User: The target is a bacterial AMP-binding enzyme C-terminal domain-containing protein.

Target sequence: MIINGGENIYPREVEDVLYTHPAILEAAVIGVPDEQWGESVKAIVVLKEGEKVSEQEIIDFCKKNMASYKKPKSVEFVGALPRNPVGKVLKKELREKYWKGYDRRVS

Starting minibinder: SSREERERLRRILREMLERGRPELSRDISLREFLHKMHEVFQEKYEEMKREFSEAAVIAFRRRLYREAFREFREFKRENQ

Backbone model:
């Protein structure tokens, strides 16, 4: 569950829309820090081999297929999603690099 | 009036932030803190929808999370 300005956004709902896009091989949806909204929606996307799709094209695709507040605010393209031995995506690993800088002690 | 509405919203905001402050003394992450503030907001959400416009509630939520971010970062700066 992702909070975006106090709205409850369920990653699976966004992922289901992303998987209908013909260029996407796999995707994971996570919440990343947003100082105005608490969290914002980020899609981590693996494209099918040979496909070229921009961040904005994916955002626009989602905008047409879900409520505006649920759409990704940003997209990151990766070669593969991290998974545990039973094949579940390790979203804590994906989130870590975005949240890590906020949790460090500040001198 | 609009002034009375803004004053009431500021009081509600202060009360919610005060409910979250004890969590800062724990070993809590920013994400955990924001999700705690979300829980605090959700307890009042239905009441707020009955009493305030949709636009006012949206603006309030935005301010709540912005203030929560600020309090977390200031707490970390002051208590290293």
């Amino acid at each position: 569950m992702i909070i975006n300005g106090g709205e409850n956004i369920y990653p699976r709902e966004v992922e289901d829309v992303l998987y209908t896009h013909p260029a996407i091989l796999e995707a994971a949806v996570i919440g990343v820090p947003d100082e105005q909204w608490g969290e914002s929606v980020k899609a981590i996307v693996v494209l099918k081999e040979g496909e070229k799709v921009s961040e904005q094209e994916i955002i626009d695709f989602c905008k047409k297929n879900m409520a505006s507040y649920k759409k990704p605010k940003s997209v990151e393209f990766v070669g593969a999603l991290p998974r545990n031995p039973v094949g579940k995506v390790l979203k804590k690993e994906l989130r870590e690099k975005y949240w890590k800088g906020y949790d460090r002690r500040v001198s | 009036s609009s002034r009375e509405e803004r004053e009431r919203l500021r009081r509600i905001l202060r009360e919610m932030l005060e409910r979250g402050r004890p969590e800062l003394s724990r070993d809590i992450s920013l994400r955990e803190f924001l999700h705690k503030m979300h829980e605090v907001f959700q307890e009042k959400y239905e009441e707020m929808k009955r009493e305030f416009s949709e636009a006012a509630v949206i603006a309030f939520r935005r301010r709540l999370y912005r203030e929560a971010f600020r309090e977390f970062r200031e707490f970390k700066r002051e208590n290293q």

Nothing here is measured in a lab: the structures are predicted, and each outcome is judged from the computed interface.

What does the binder swap p.Val40Ile do?

Model: The mutant ties with the starting design, which remains the template, the best design so far. Binder position 40, in helix 2, has no lasting contact with the target as either valine or the slightly larger isoleucine.

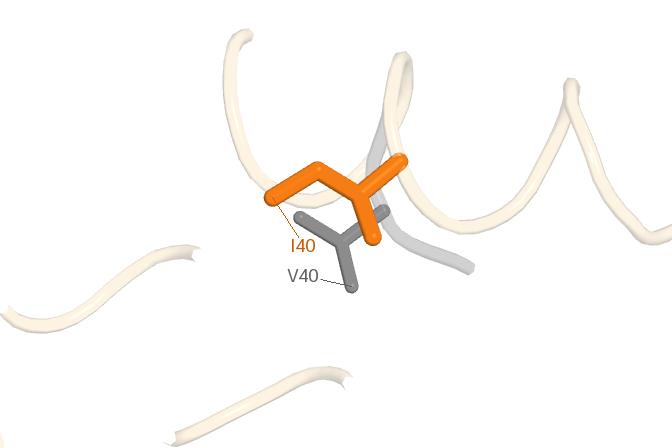
The p.Val40Ile swap, with the old side chain gray and the new one orange; target residues, blue in close-ups, are too distant to appear. The close-ups each come from a single predicted structure, whose polar contacts are dashed; the text counts only contacts that most of the models share.

User: What about p.Phe41Tyr/p.Val57Leu?

Model: This pair outperforms the template in silico and is carried forward. Binder positions 41 (helix 2) and 57 (helix 3) hold no steady target contact before or after, and binder Gln80 loses its backbone hydrogen bond to target Arg105. The contacts don't explain the gain, and neither swap can be credited alone.

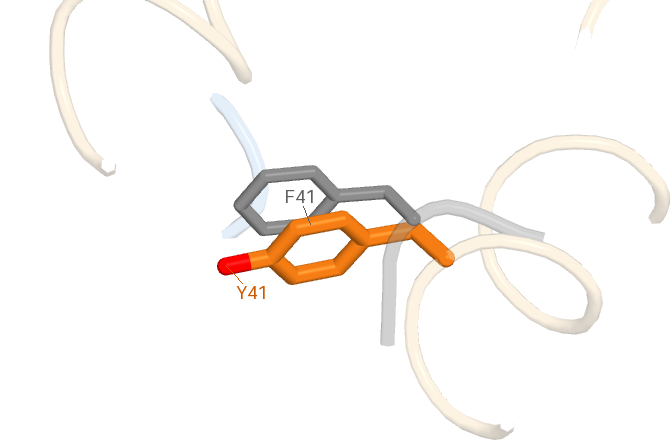
The p.Phe41Tyr swap, with no target residue near enough to draw.

User: How does p.Leu30Ala/p.Arg61Lys/p.Arg73Ser fare?

Model: It underperforms in silico, so the template stays. In binder helix 2, Ala30 keeps leucine's contacts with target Trp99, Tyr102 and Asp103. In helix 3, Lys61 still hydrogen-bonds to the backbone of target Gly5 but loses Gly6 and the salt bridge to Glu7. Binder Ser73 touches target Arg105, giving up Tyr102 and a salt bridge to Glu35. Losing the arginines' charge pairing is a plausible cost, though the swaps aren't separated.

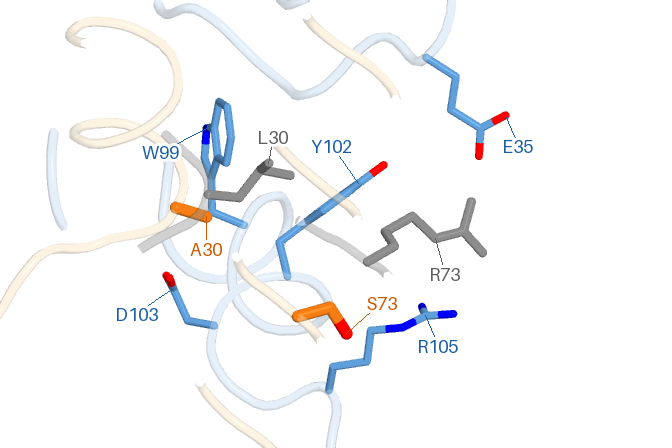
The p.Leu30Ala/p.Arg73Ser swaps beside target Glu35, Trp99, Tyr102, Asp103 and Arg105.

User: And p.Asp27Glu/p.Ile58Val?

Model: The prediction is essentially unchanged, and neither swap is kept. Both are conservative, and neither binder loop position 27 nor helix 3 position 58 engages the target before or after.

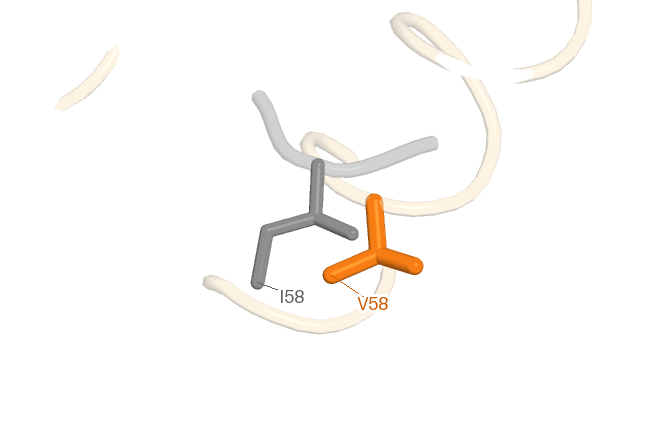
The p.Ile58Val swap, with no target residue in range.

User: What happens with p.Leu30Tyr/p.Gln42Met/p.Phe72Gly?

Model: In silico, the mutant underperforms and is set aside. Binder Tyr30 adds a hydrogen bond to the backbone of target Gly38. However, binder Met42 (helix 2) loses glutamine's faint contact with target Gly6 and Asn8, and binder Gly72 (helix 3) loses phenylalanine's light touch on target Tyr102 and Asp103. Glycine tends to destabilize helices, so it is a suspect, but this mutant can't assign blame.

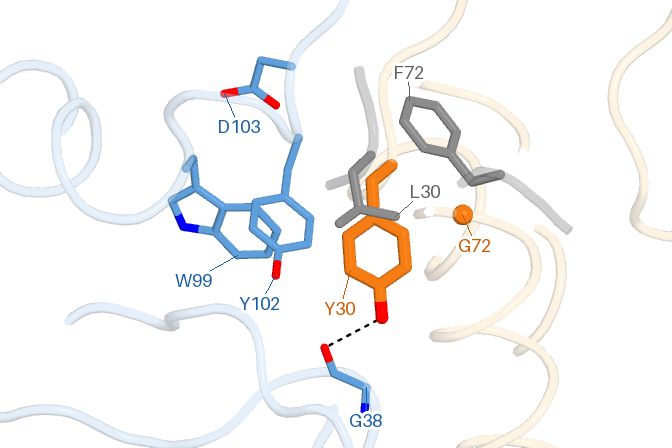
The p.Leu30Tyr/p.Phe72Gly swaps with target Gly38, Trp99, Tyr102 and Asp103.

User: What does p.Glu7Arg/p.Tyr45Lys do?

Model: It outperforms the template in silico and replaces it. Neither binder position 7 (helix 1) nor 45 (helix 2) makes a stable target contact in either form, and binder Arg61 stops resting against target Gly6. The swaps make the binder more positive, but the contacts offer no reason for the improvement.

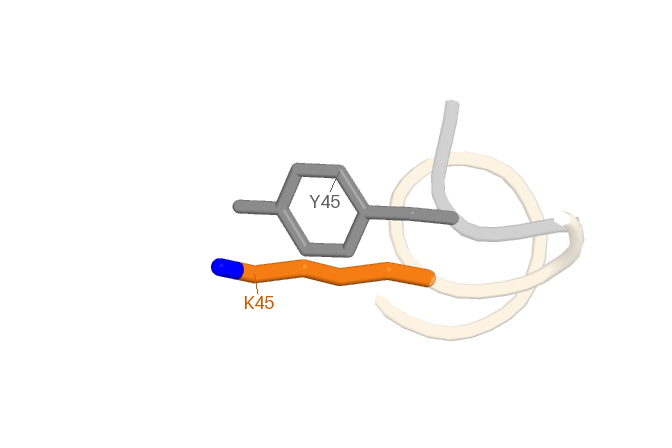
The p.Tyr45Lys swap, with no target residue close enough to show.

User: How about p.Glu54Asp?

Model: It comes out level, so the template stands. Binder position 54, in helix 3, stays acidic and out of contact. A hydrogen bond appears between binder Arg62 and target Gln36, with no evident benefit.

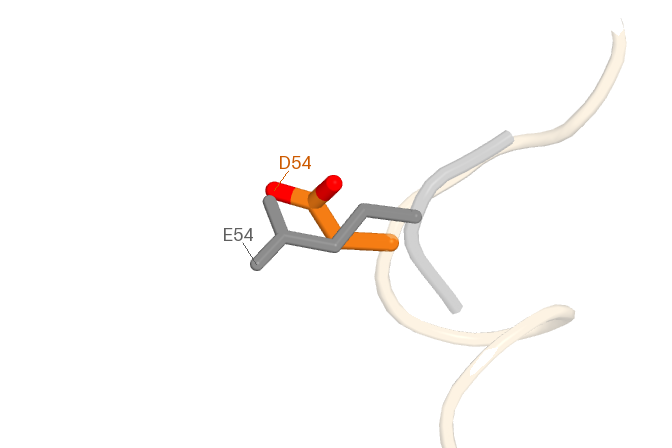
The p.Glu54Asp swap, without nearby target residues.

User: What is predicted for p.His35Phe?

Model: This mutant underperforms in silico and is dropped. Binder His35, in helix 2, lies against target Ile3 and Glu39 and hydrogen-bonds to the latter. Phenylalanine can't make that bond and sits against target Met1 and Ile3. Elsewhere, the binder's loop gains backbone hydrogen bonds to target Arg104, while binder Leu30 loses its own to target Asp103. The larger, nonpolar ring may shift how the helix sits.

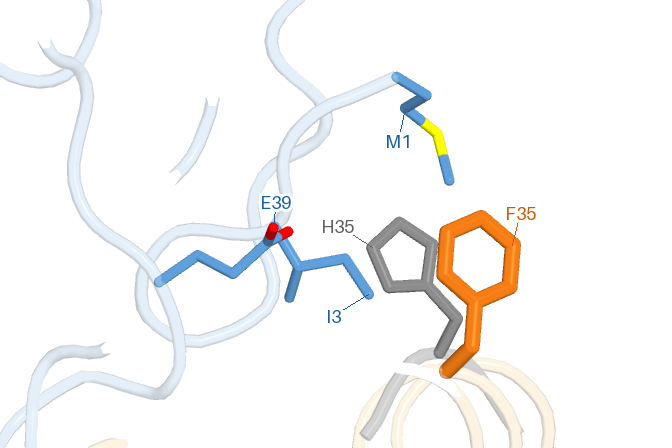
The p.His35Phe swap with target Met1, Ile3 and Glu39.

User: And p.Arg31Val/p.Tyr65Ile?

Model: The pair underperforms in silico, leaving the template as it is. In binder helix 2, Val31 still touches target Trp99 but loses arginine's salt bridge to Glu39, along with its contact with the like-charged Arg95. In binder helix 3, Tyr65 spans target Ile3, Gly5, Gly6, Trp37 and Gly38, whereas isoleucine reaches only Trp37 and Gly38. Glycines leave backbone exposed for a flat ring to cover, so either swap could be costly.

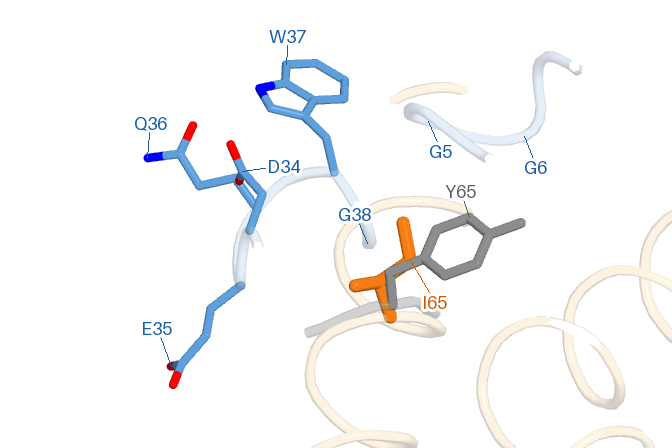
The p.Tyr65Ile swap among target residues including Gly5, Gly6, Trp37 and Gly38.

User: What comes of p.Lys76Thr?

Model: It performs about the same and isn't adopted. Binder Lys76, in helix 3, only grazes target Tyr102 and Asp103, while threonine rests against target Arg104. The backbones of binder Leu24 and Arg26 also hydrogen-bond to that arginine, so added contacts need not mean a better prediction.

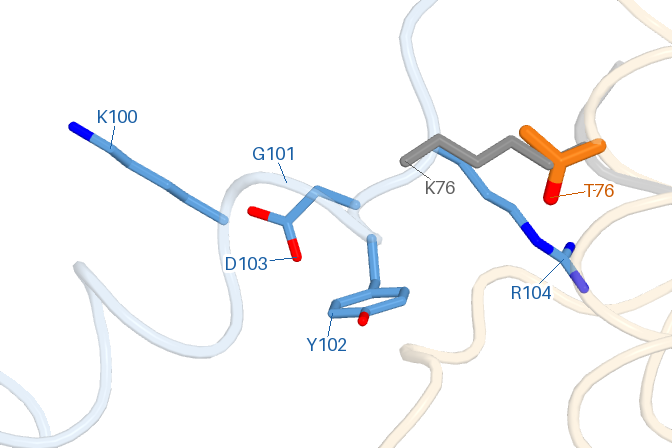
The p.Lys76Thr swap with target Lys100, Gly101, Tyr102, Asp103 and Arg104.

User: How does p.Leu30Phe do?

Model: Phenylalanine underperforms leucine in silico, so the template holds. It meets the same target residues, Trp99 and Tyr102, and keeps the backbone hydrogen bond to Asp103. Binder helix 2 gains contacts with target Met1 and Ile3, but binder Arg73 loses its salt bridge to target Glu35. The ring may disturb the fit without finding a new partner of its own.

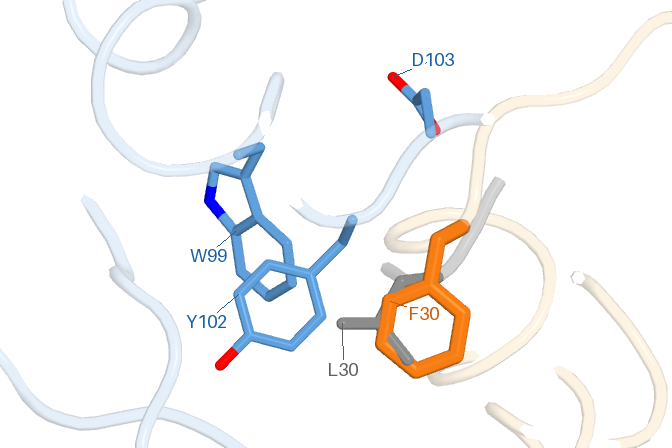
The p.Leu30Phe swap beside target Trp99, Tyr102 and Asp103.

User: What about p.Phe72Ile?

Model: It underperforms in silico and is discarded. Binder Phe72 only brushes target Tyr102 and Asp103, and isoleucine has no steady contact. So small a loss hardly explains the result; the ring may also support the binder's own packing.

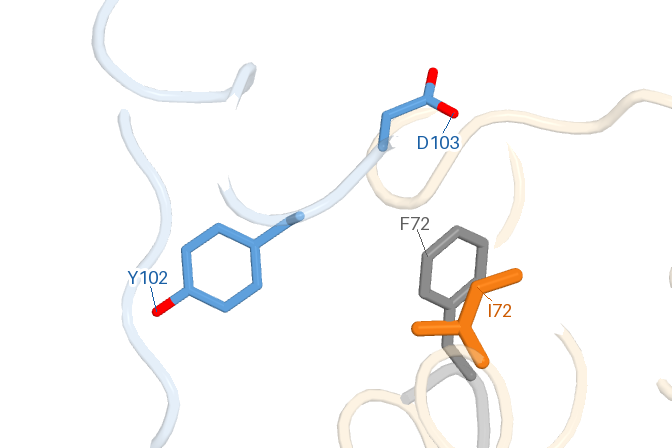
The p.Phe72Ile swap with target Tyr102 and Asp103.

User: And p.Leu30Tyr by itself?

Model: Alone, it outperforms in silico and becomes the template. Binder Tyr30 stays against target Trp99 and Tyr102, pairs backbone to backbone with Tyr102, and reaches Gly38, hydrogen-bonding to its backbone. Because phenylalanine fares worse here, the hydroxyl probably makes the difference. The gain comes despite binder His35 losing its hydrogen bond to target Glu39, and it suggests that the earlier Tyr30 mutant suffers from its companion swaps.

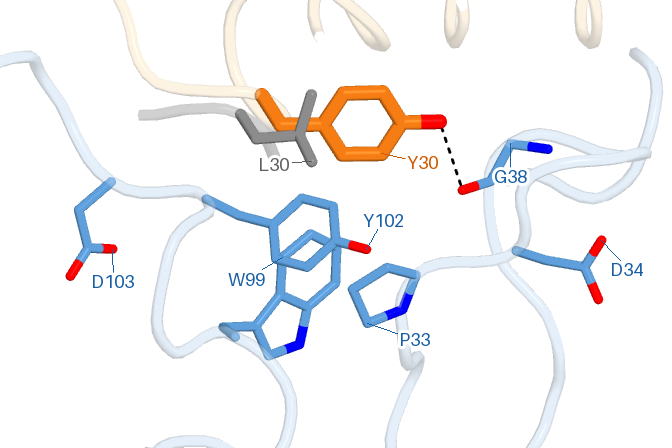
The p.Leu30Tyr swap with target Pro33, Asp34, Gly38, Trp99, Tyr102 and Asp103.

User: What does p.Ile58Glu/p.Phe72Gly give?

Model: A mutant that underperforms in silico, so neither swap is kept. Binder position 58 remains out of contact, and position 72 skims target Tyr102 either way. Elsewhere in helix 3, some contacts appear, but binder Arg61 loses its salt bridge to target Glu7, and binder Arg62 and Arg66 lose contacts with target Gln36. Glycine may loosen the helix, although Glu58 could contribute.

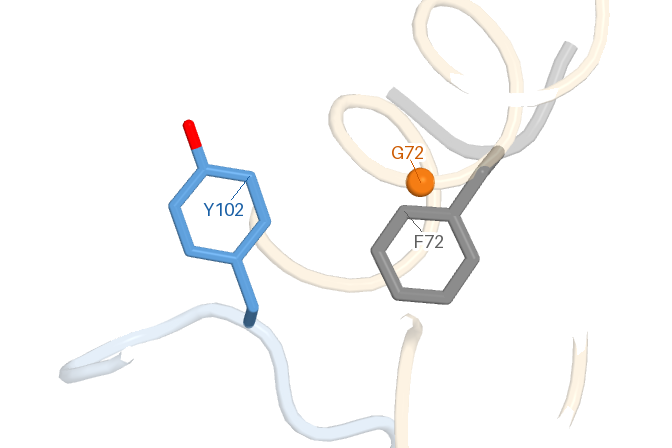
The p.Phe72Gly swap beside target Tyr102.

User: How does p.Arg31Val fare alone?

Model: It underperforms in silico, and arginine stays. Valine preserves the contact with target Trp99 but can supply neither the salt bridge to target Glu39 nor the hydrogen bond to the backbone of Met1. Binder Arg61 also loses its pairing with target Glu7. This suggests that position 31 needs reach and positive charge.

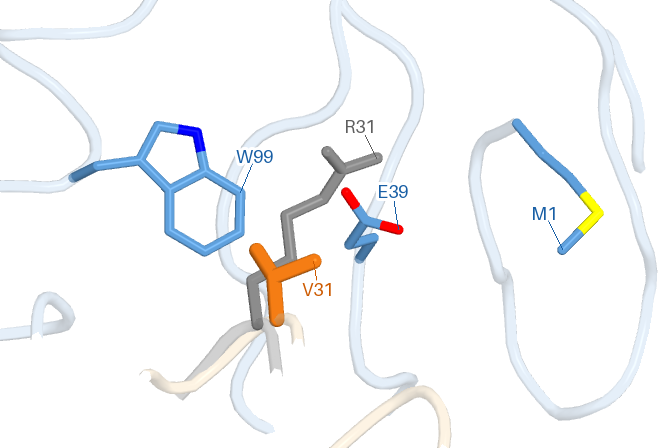
The p.Arg31Val swap with target Met1, Glu39 and Trp99.

User: What happens with p.Leu13Ala?

Model: The mutant outperforms in silico and is the new template. Binder position 13, in helix 1, has no stable target contact with either side chain. Binder Tyr30 now touches target Pro33, and binder Phe69 touches target Asp34. The smaller residue may let the helices settle differently, which would be an indirect effect.

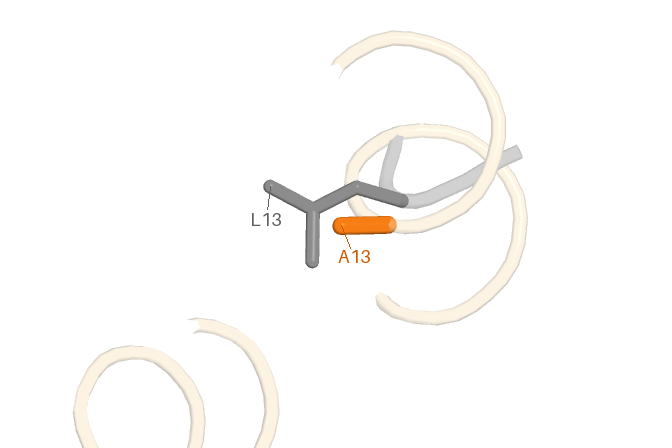
The p.Leu13Ala swap, with no target residue within drawing range.

User: And p.Ser25Arg?

Model: It makes no appreciable difference, so serine is retained. Neither side chain engages the target from this binder loop position, and the added charge finds no steady partner there.

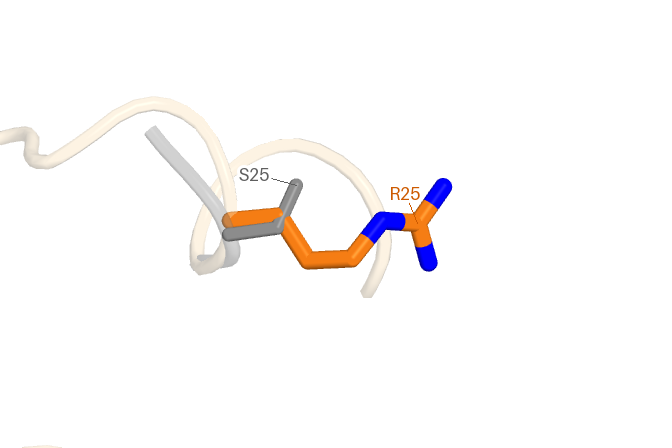
The p.Ser25Arg swap, with no target residue nearby.

User: What about p.His35Leu/p.Lys45Ala/p.Phe69Tyr?

Model: Together they outperform the template in silico, and all are kept. Binder Leu35 lies against target Ile3, a good hydrophobic match, and histidine has no hydrogen bond to the target left to lose in this template. Binder Ala45 gives up only a glancing contact with target Gly6 and Glu7. In binder helix 3, Tyr69 keeps the ring's contacts with target Asp34, Glu35 and Tyr102 and adds a hydrogen bond to Tyr102. That bond may help, but no mutant isolates it.

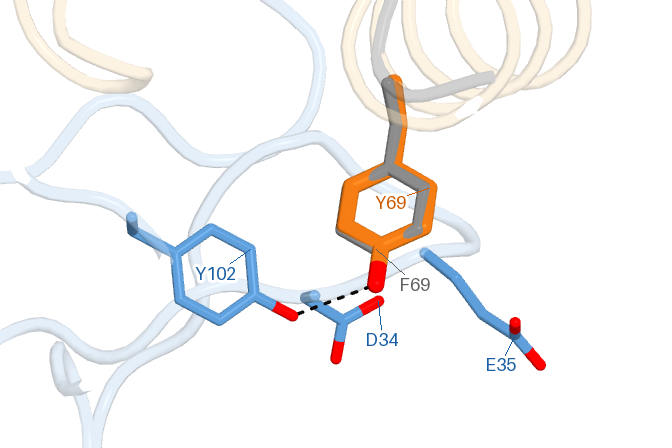
The p.Phe69Tyr swap with target Asp34, Glu35 and Tyr102.

User: Which design is best overall?

Model: That mutant, which outperforms the starting design in silico by a large margin and has a confidently predicted interface. It carries p.Glu7Arg/p.Leu13Ala/p.Leu30Tyr/p.His35Leu/p.Phe41Tyr/p.Tyr45Ala/p.Val57Leu/p.Phe69Tyr.

Final sequence: SSREERRRLRRIAREMLERGRPELSRDISYREFLLKMHEVYQEKAEEMKREFSEAALIAFRRRLYREAYREFREFKRENQ

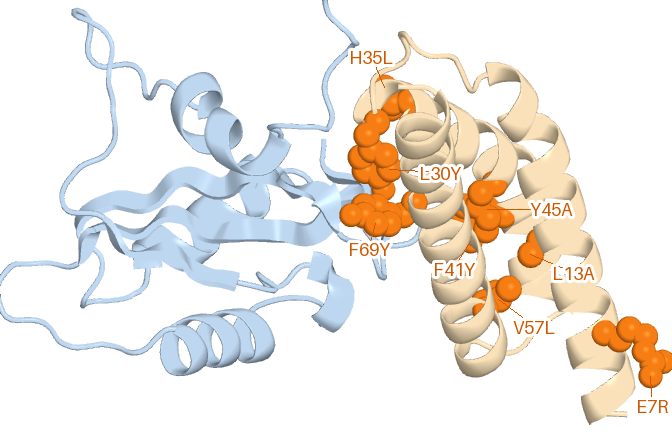
The final complex, with the target pale blue, the binder pale orange and side chains that differ from the start as orange spheres.

User: What does this target want from a binder?

Model: The predictions favor an interface carried by binder helices 2 and 3. In helix 2, they prefer tyrosine at position 30, covering target Trp99 and Tyr102 while bonding to the Gly38 backbone, and arginine at 31, pairing with target Glu39. Single swaps support both. Binder Leu34 and Leu35 give target Ile3 aliphatic neighbors, and binder His38 hydrogen-bonds to target Asn8, though positions 34 and 38 are never varied.

In helix 3, the favored design sets binder Arg61 against target Glu7, Tyr65 across the target's Gly5, Gly6 and Trp37, and Tyr69 and Arg73 against target Tyr102. The case for these long, positive side chains and broad rings rests on modelled contacts and combined swaps. Binder Phe72 is also worth keeping despite its marginal contact.

The predictions disfavor phenylalanine at binder positions 30 and 35, valine at 31 and isoleucine at 72. Combinations that put glycine at 72, or shorten the side chains at 61, 65 or 73, also underperform. Swaps away from the interface are often neutral, but some, such as alanine at 13, improve the computed result, so the rest of the binder deserves attention too.